# Fitting a helical minibinder to XisI

A surface that mixes hydrophobic side chains with exposed backbone poses a double problem. A binder gains by covering the nonpolar groups, but each polar group it buries loses water and needs a new hydrogen-bond partner. The site considered here, on the XisI protein from Saprospirales, was such a surface, made largely of loops bearing aromatic, aliphatic and acidic residues.

Target sequence: MDTLKKYQDAVVDLMEHYAATPFSNSPTVEKQVIADRERNRFQVIGFGWENEDKLVHSTFLHFEIKNGKVWVQQNWTEIPVATELMNRGVAKTDIVLGFVPEYARQDTEYAVA

Starting minibinder, 90 residues: MTIEEKLARVQRIADKGVLTADDLEEVLDVIEYFSRNAALVSDEQKAELADITAEIYKSATPEQKRAIFAYAAEYMSQENFERFFAKARQ

Folding the sequences together gives this model.
Amino acid sequence: MDTLKKYQDAVVDLMEHYAATPFSNSPTVEKQVIADRERNRFQVIGFGWENEDKLVHSTFLHFEIKNGKVWVQQNWTEIPVATELMNRGVAKTDIVLGFVPEYARQDTEYAVA
Amino acid sequence: MTIEEKLARVQRIADKGVLTADDLEEVLDVIEYFSRNAALVSDEQKAELADITAEIYKSATPEQKRAIFAYAAEYMSQENFERFFAKARQ
Repeated sequence: MDTLKKYQDAVVDLMEHYAATPFSNSPTVEKQVIADRERNRFQVIGFGWENEDKLVHSTFLHFEIKNGKVWVQQNWTEIPVATELMNRGVAKTDIVLGFVPEYARQDTEYAVA
Repeated sequence: MTIEEKLARVQRIADKGVLTADDLEEVLDVIEYFSRNAALVSDEQKAELADITAEIYKSATPEQKRAIFAYAAEYMSQENFERFFAKARQ
């Protein structure tokens, strides 16, 4: 239980840190943190009009917590999210690169599941 | 050594079709270097490295494949890792 809250806090803190800095070229596109601690689903989306013709609605970060491990389901940022999670107290063995197909995860330095 | 020169070296390694232990070390060093110096490397150059790494991966031994994959997963952005892996599987 302490580990779950610790990992939820780590994910949310990372997402809030990312969201605190506006997009450099598209400051009118808002970074929105969506955190469901009950279901352990966490996202940062970009939402807003980049210019009068283009609406941005995209997921930039997507994390889940499953069976005591933090799953990196998507990282469309330049943040080294696995490193940043470890800096926030998530054990390396508790990080899964979910965007890597399962059969290939054993070839990462992170957990398979 | 410039980013362009590093890319040229790894392309020559890919063109050889045989990956020596020294070649592998150099390829892995370049993958890590691009990550640690990402501000100095263009998006096009990062994509080019992903493509070259995929070519090298195809001709690598199983042990070398594991090393390349681990470095790509660790150091490349998700976008470039996916580019690498999609091409490596072709």

All structures and outcomes below were computed, and no binding was measured.

The starting binder engaged the target mainly through helices 4 and 5. Its Phe69, Phe81 and Phe85 lay along the target stretch from Phe99 to Asp107, its Gln78 met the backbone of target Asn75, and its Glu74 reached target Tyr110. Each candidate was made from the incumbent, the best design so far, and compared with it.

## 1. F69L and F81Y

With F69L and F81Y, the candidate ranked worse than the starting design. Binder Phe69 had rested against target Val100, Ala104 and Asp107, and binder Phe81 against target Phe99 and Val100. Leucine removed a ring, while tyrosine added a hydroxyl beside nonpolar groups. Either could have been costly, but no reliable pose emerged to show how.

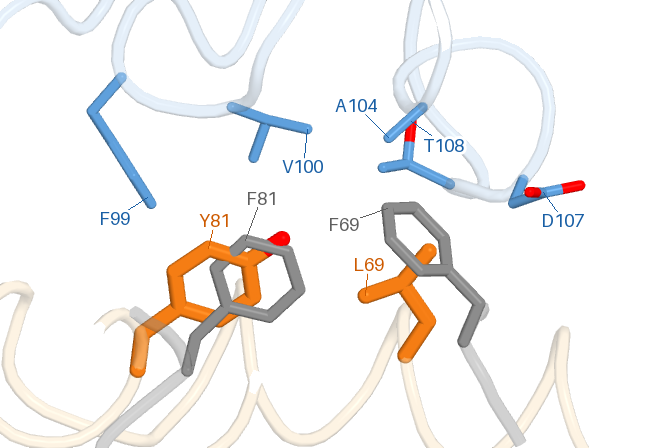
F69L and F81Y near target Phe99, Val100 and Ala104, with old side chains gray, new ones orange and target residues blue. The close-ups each come from a single predicted structure, whose polar contacts are dashed; the text counts only contacts that most of the models share.

## 2. Q78L and F85E

The calculation strongly disfavored Q78L with F85E. Binder Gln78 had touched target Gln74 and Phe99 and hydrogen-bonded to the Asn75 backbone, while binder Phe85 had covered target Pro101, Tyr103 and Ala104. The new complex was uncertain, but losing an amide beside a strand and bringing charge to a hydrophobic patch were both plausible penalties.

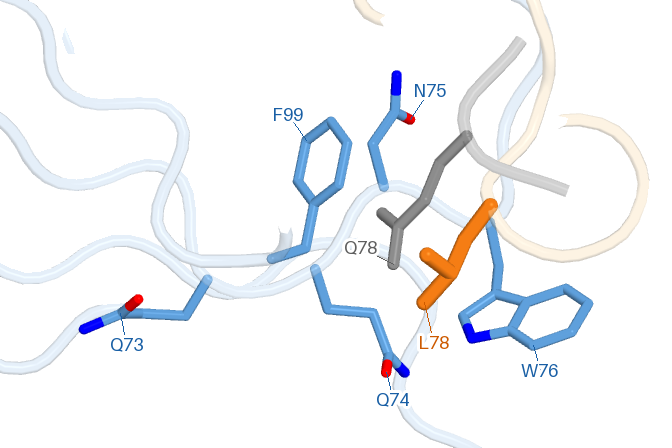
Q78L beside target Gln74, Asn75 and Phe99.

## 3. F69Q and Q78E

F69Q together with Q78E ranked far worse, and the binder could not be placed with confidence. Glutamine offered a polar group where the ring had met target Val100 and Ala104. Glutamate kept the shape of binder Gln78, but its charged side chain could not donate a hydrogen bond, which may have mattered near the backbone of target Asn75.

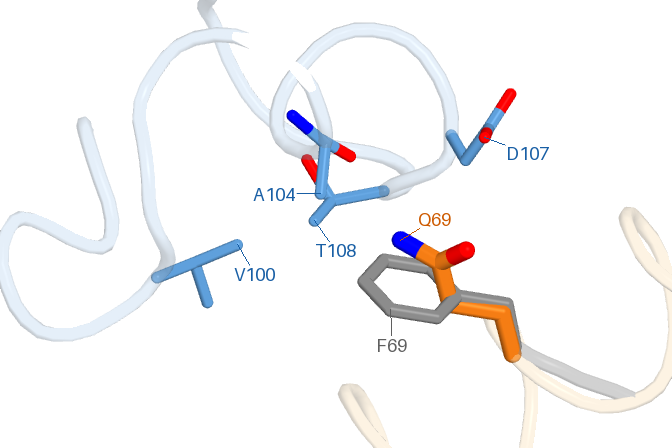
F69Q laid onto the earlier design's pose, near target Val100, Ala104 and Asp107.

## 4. K46Y and F85L

The replacements K46Y and F85L were computed to be highly unfavorable. Binder Lys46, on helix 3, had only grazed target Glu78, though its charge complemented that acid. Tyrosine removed the charge, and leucine offered less surface to target Pro101, Tyr103 and Ala104. Without a dependable pose, both explanations remained conjecture.

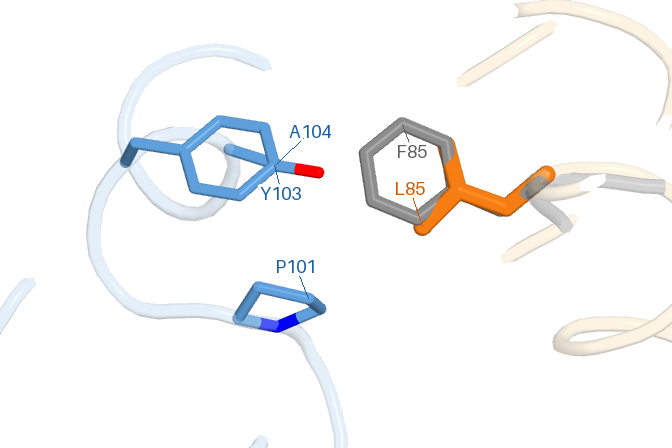
F85L beside target Pro101, Tyr103 and Ala104.

## 5. Q78K and F81L

Combining Q78K with F81L was expected to hurt greatly, and the prediction settled on no clear arrangement. Lysine put a long cation in place of the neutral amide near target Asn75. Leaving position 81 hydrophobic did not rescue the pair, perhaps because leucine lacked a flat face for target Phe99 and Val100.

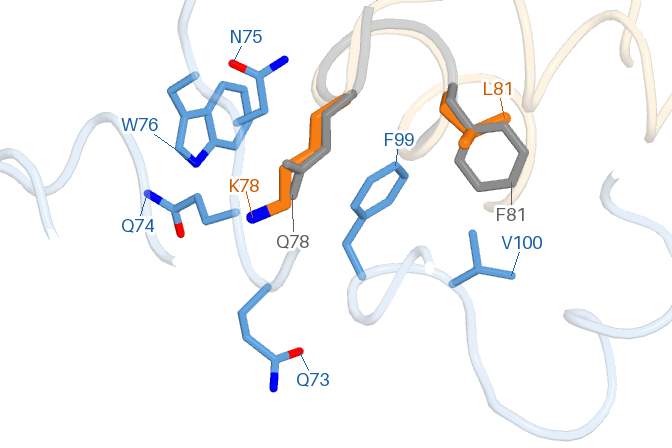
Q78K and F81L laid onto the earlier design's pose, near target Asn75, Phe99 and Val100.

## 6. R66H and A73L

The candidate carrying R66H and A73L ranked worse. Binder His66 leaned on target Asp107, which arginine had only brushed. Binder Leu73 kept alanine's contact with target Thr108 and also reached Leu97 and Phe99. However, binder Phe69 left target Val100, and binder Glu74 lost its hydrogen bond to target Tyr110. The added bulk may have gained local packing at its neighbors' expense.

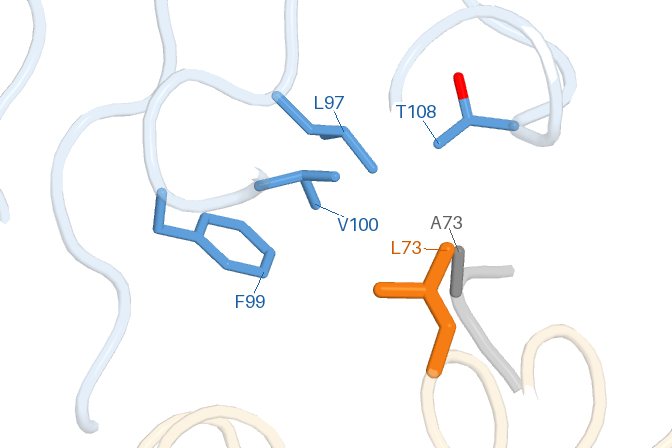
A73L among target Leu97, Phe99, Val100 and Thr108.

## 7. R66Y and A73M

R66Y with A73M was heavily disfavored by the calculation. A broad ring replaced the flexible cation near target Asp107, and a long thioether replaced the methyl group against target Thr108. Crowding along binder helix 4 was a reasonable suspicion, although the modelled complex was too uncertain to confirm it.

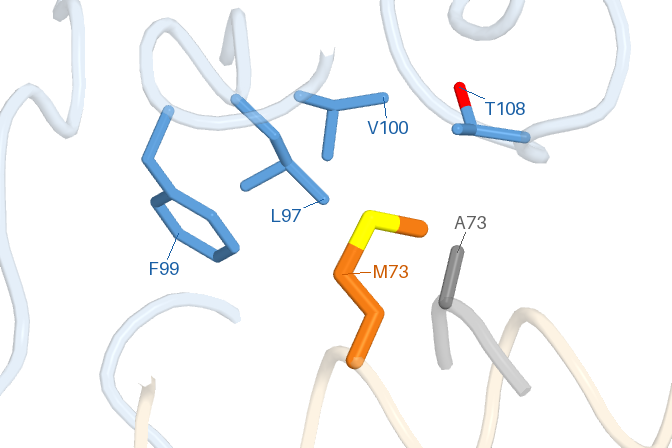
A73M near target Leu97, Phe99 and Thr108.

## 8. F69Y and A73Q

The pair F69Y and A73Q ranked far worse and gave no trustworthy placement. Both replacements added size and polarity where the binder had presented plain hydrocarbon to target Val100, Ala104 and Thr108. A buried hydroxyl or amide generally needs a partner, and these may have found none.

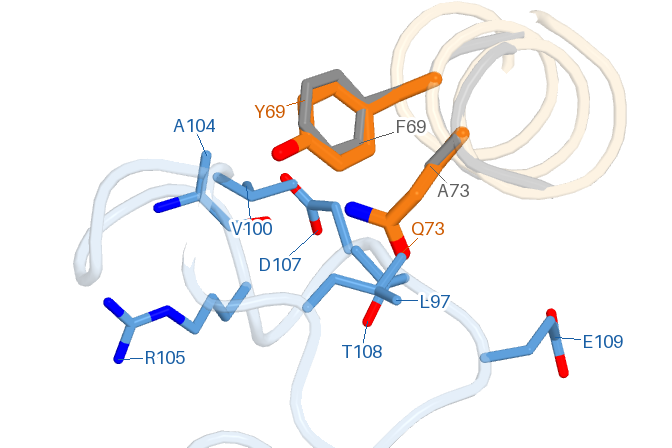
F69Y and A73Q laid onto the earlier design's pose, near target Val100, Ala104 and Thr108.

## 9. Q78A and E79R

Q78A and E79R were computed to be unfavorable together. Binder Ala78 still touched target Phe99 and made a backbone-to-backbone hydrogen bond with Asn75, but no longer reached target Gln74. Binder Arg79 lay against target Trp76 as glutamate had, and binder Ala38 gained contact with target Glu78. The backbone pairing thus did not require glutamine, whose side chain probably contributed useful packing.

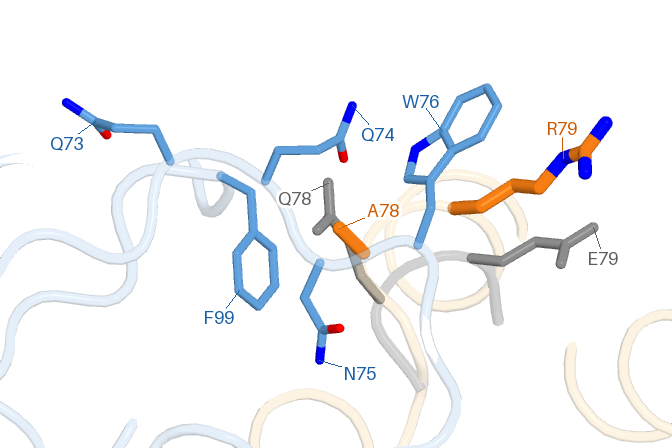
Q78A and E79R beside target Gln74, Asn75, Trp76 and Phe99.

## 10. F81M and R89M

F81M with R89M was expected to hurt badly, and the binding geometry was left unresolved. Binder Arg89 had made only glancing contact with target Tyr103, whereas binder Phe81 had sat against target Phe99 and Val100. Trading that rigid ring for a flexible chain seemed the likelier cause, though the pair did not isolate it.

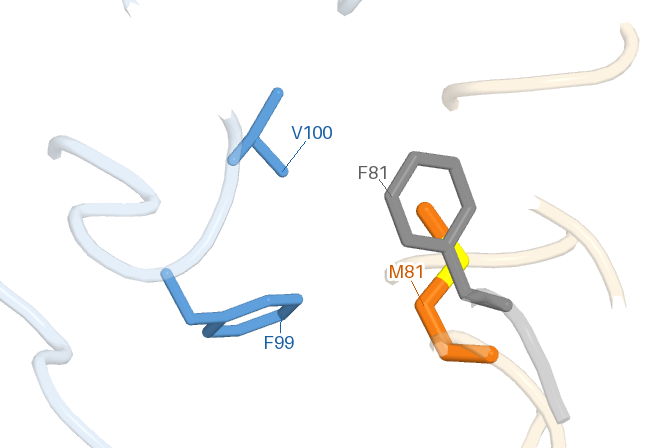
F81M beside target Phe99 and Val100.

## 11. F69H and E74H

Introducing F69H and E74H made the design rank far worse, with no credible pose. Histidine was a smaller, more polar ring for the surface at target Val100 and Ala104. It may also have been unable to reproduce the hydrogen bond from binder Glu74 to target Tyr110. The starting design remained the incumbent.

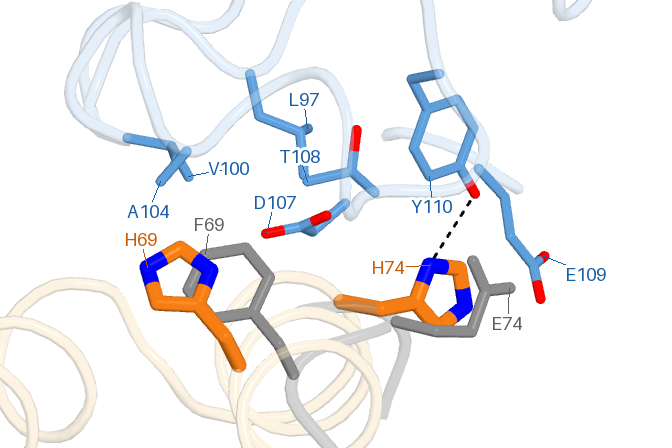
F69H and E74H near target Val100, Ala104 and Tyr110.

## 12. A67K and E74N

With A67K and E74N, the candidate ranked better and became the incumbent. Binder position 67 had no persistent target contact before or after. Binder Asn74 kept the packing and hydrogen bond with target Tyr110. Elsewhere, binder Ala38 and Lys46 settled against target Glu78, and binder Phe69 reached target Thr108. Both replacements made the binder's charge more positive, which may have suited this acidic site.

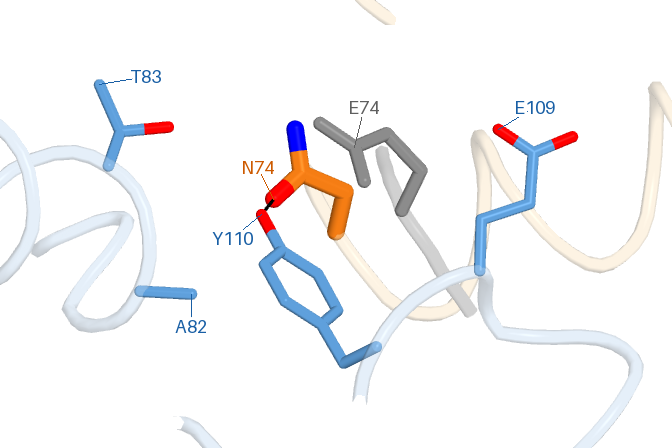
E74N among target Ala82, Thr83, Glu109 and Tyr110.

## 13. A70S and F85L

The calculation disfavored A70S with F85L, so neither was kept. Binder Ser70 retained alanine's contact with target Glu109 and added a hydrogen bond to its backbone. Binder Asn74 exchanged its hydrogen bond to target Tyr110 for one to the Ala82 backbone. Binder Leu85, however, touched only target Pro101, giving up Tyr103 and Ala104. That lost coverage may have outweighed the polar gains.

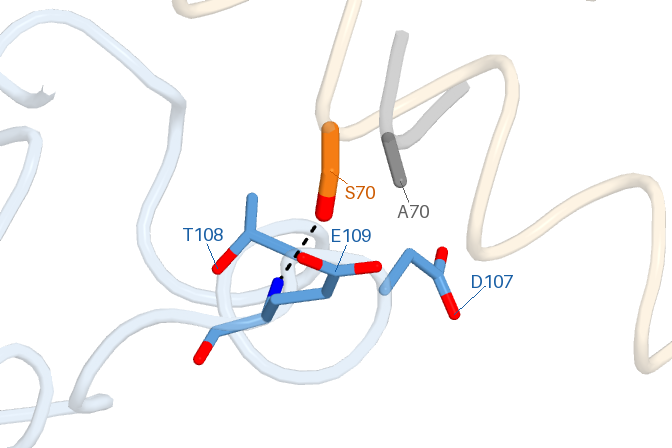
A70S beside target Asp107, Thr108 and Glu109.

## 14. Q78F and E79W

Q78F plus E79W was computed to be very unfavorable. Binder Phe78 kept the backbone pairing with target Asn75 and touched Trp76 and Phe99, but lost glutamine's packing on target Gln74 and Asn75 and its additional bond to the Asn75 backbone. Binder Trp79 simply stayed against target Trp76. Aromatic bulk apparently could not substitute for a well-placed amide.

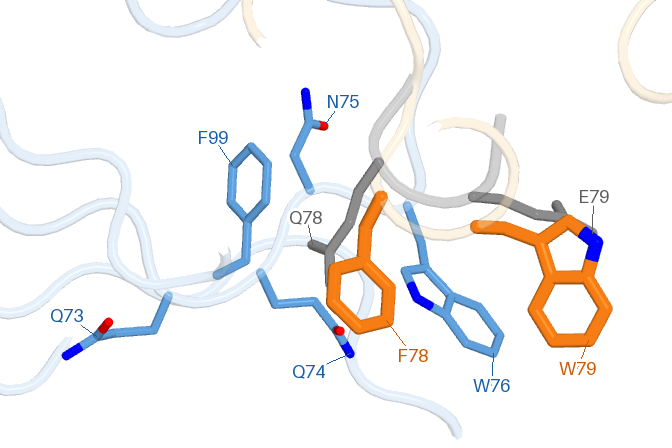
Q78F and E79W near target Gln74, Asn75, Trp76 and Phe99.

## 15. Y71N and F85W

The calculation favored Y71N with F85W, and both were carried forward. Binder position 71 made no lasting target contact in either form. Binder Trp85 hydrogen-bonded to target Tyr103, in place of phenylalanine's packing on Pro101, Tyr103 and Ala104, while binder Ala73 lost touch with target Thr108. Indole's combination of a large ring and an NH donor could explain the gain, although an indirect effect of Y71N remained possible.

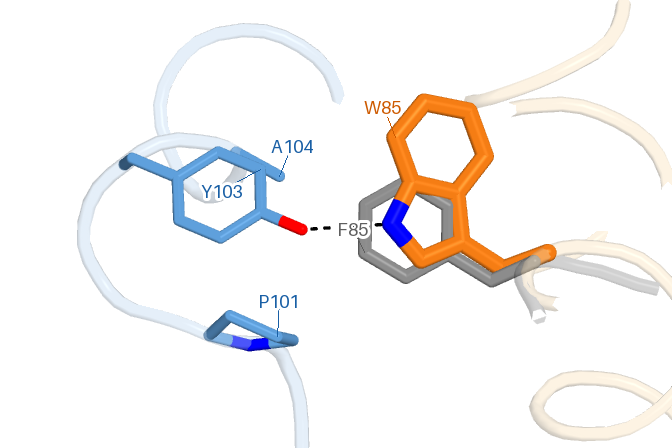
F85W beside target Pro101, Tyr103 and Ala104.

## 16. Y75F and F81I

The candidate with Y75F and F81I ranked far worse than the new incumbent, and its position on the target was uncertain. Binder Tyr75 had only skimmed target Pro80 and Thr83, so its hydroxyl seemed the smaller loss. Branched isoleucine probably fitted target Phe99 and Val100 less well than the ring had.

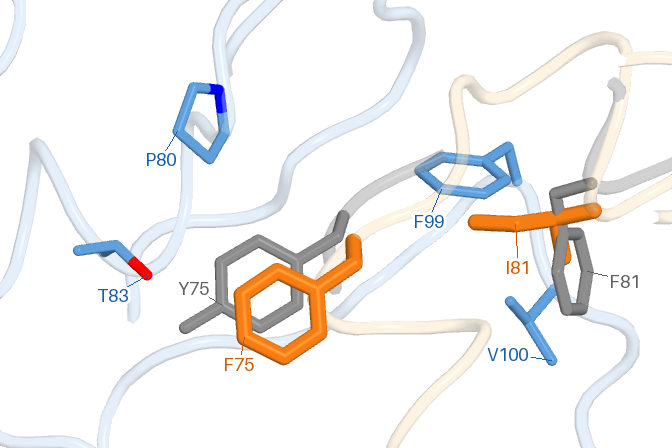
F81I and Y75F near target Pro80, Thr83, Phe99 and Val100.

## 17. F69L and A70S

F69L with A70S was expected to help, and this candidate became the incumbent. Binder Leu69 kept contact with target Asp107 and Thr108 but released Val100 and Ala104. Hydrogen bonds formed from binder Ser70, Ser35 and Asn74 to the backbones of target Glu109, Glu78 and Ala82, respectively. Binder Asn74 moved from target Tyr110 to Pro80, and binder Lys46 lost its packing on target Glu78.

The backbone bonds may have repaid the lost packing. Both replacements had appeared in losing pairs, which suggested that their earlier partners, or the surrounding sequence, had made the difference.

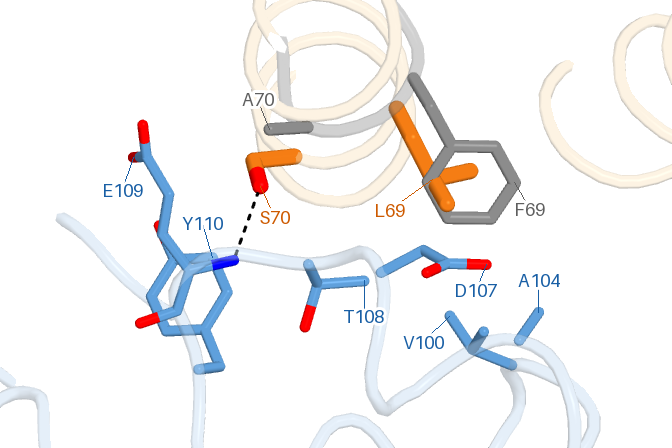
F69L and A70S near target Val100, Asp107, Thr108 and Glu109.

## 18. S70W and E79I

S70W and E79I were strongly disfavored, and no convincing complex was predicted. Tryptophan replaced the small hydroxyl side chain bonded to the backbone of target Glu109, and it may not have fitted there. Isoleucine put a branched hydrocarbon where glutamate had lain against target Trp76, so the blame could not be apportioned.

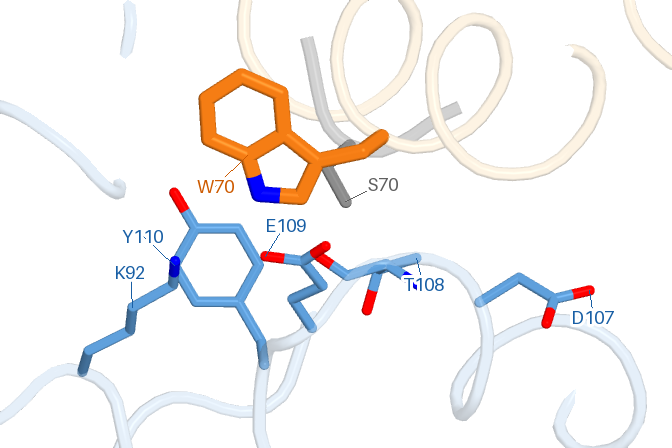
S70W beside target Asp107, Thr108, Glu109 and Tyr110.

## The resulting design and its lessons

Candidate 17 was the best overall and ranked far better than the start. It carried A67K, F69L, A70S, Y71N, E74N and F85W.

Final sequence: MTIEEKLARVQRIADKGVLTADDLEEVLDVIEYFSRNAALVSDEQKAELADITAEIYKSATPEQKRKILSNAANYMSQENFERFWAKARQ

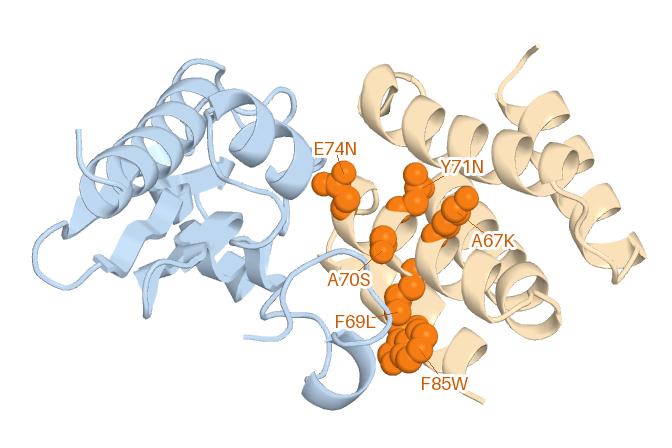
The whole final complex, with the target pale blue, the binder pale orange and side chains that differ from the start as orange spheres.

The final interface was predicted with confidence. Because replacements always came in pairs, however, the preferences of single positions remained inferences.

On binder helix 5, the predictions favored aromatic packing next to a neutral amide. Binder Phe81 covered target Phe99 and Val100. In the final model, binder Trp85 both hydrogen-bonded to target Tyr103 and lay against Pro101, Tyr103 and Ala104. Binder Gln78 held the backbone of target Asn75, with binder Glu79 resting on target Trp76.

On binder helix 4, they favored a nonpolar residue at position 69 and compact polar groups able to reach the target's backbone. Binder Ser70 bonded to target Glu109, and binder Asn74 to target Ala82 and Thr83. The longer binder Arg66 reached the backbones of target Gln106 and Thr108. From helices 2 and 3, binder Ser35, Ala38 and Lys46 surrounded target Glu78, the lysine forming a salt bridge.

The predictions disfavored candidates that replaced binder Gln78 or Phe81, put leucine or glutamate at 85, made 69 polar, enlarged 73 or placed tryptophan at 70. What they favored overall was aromatic cover for the target's hydrophobic patch, bordered by small hydrogen-bonding side chains matched to its exposed backbone.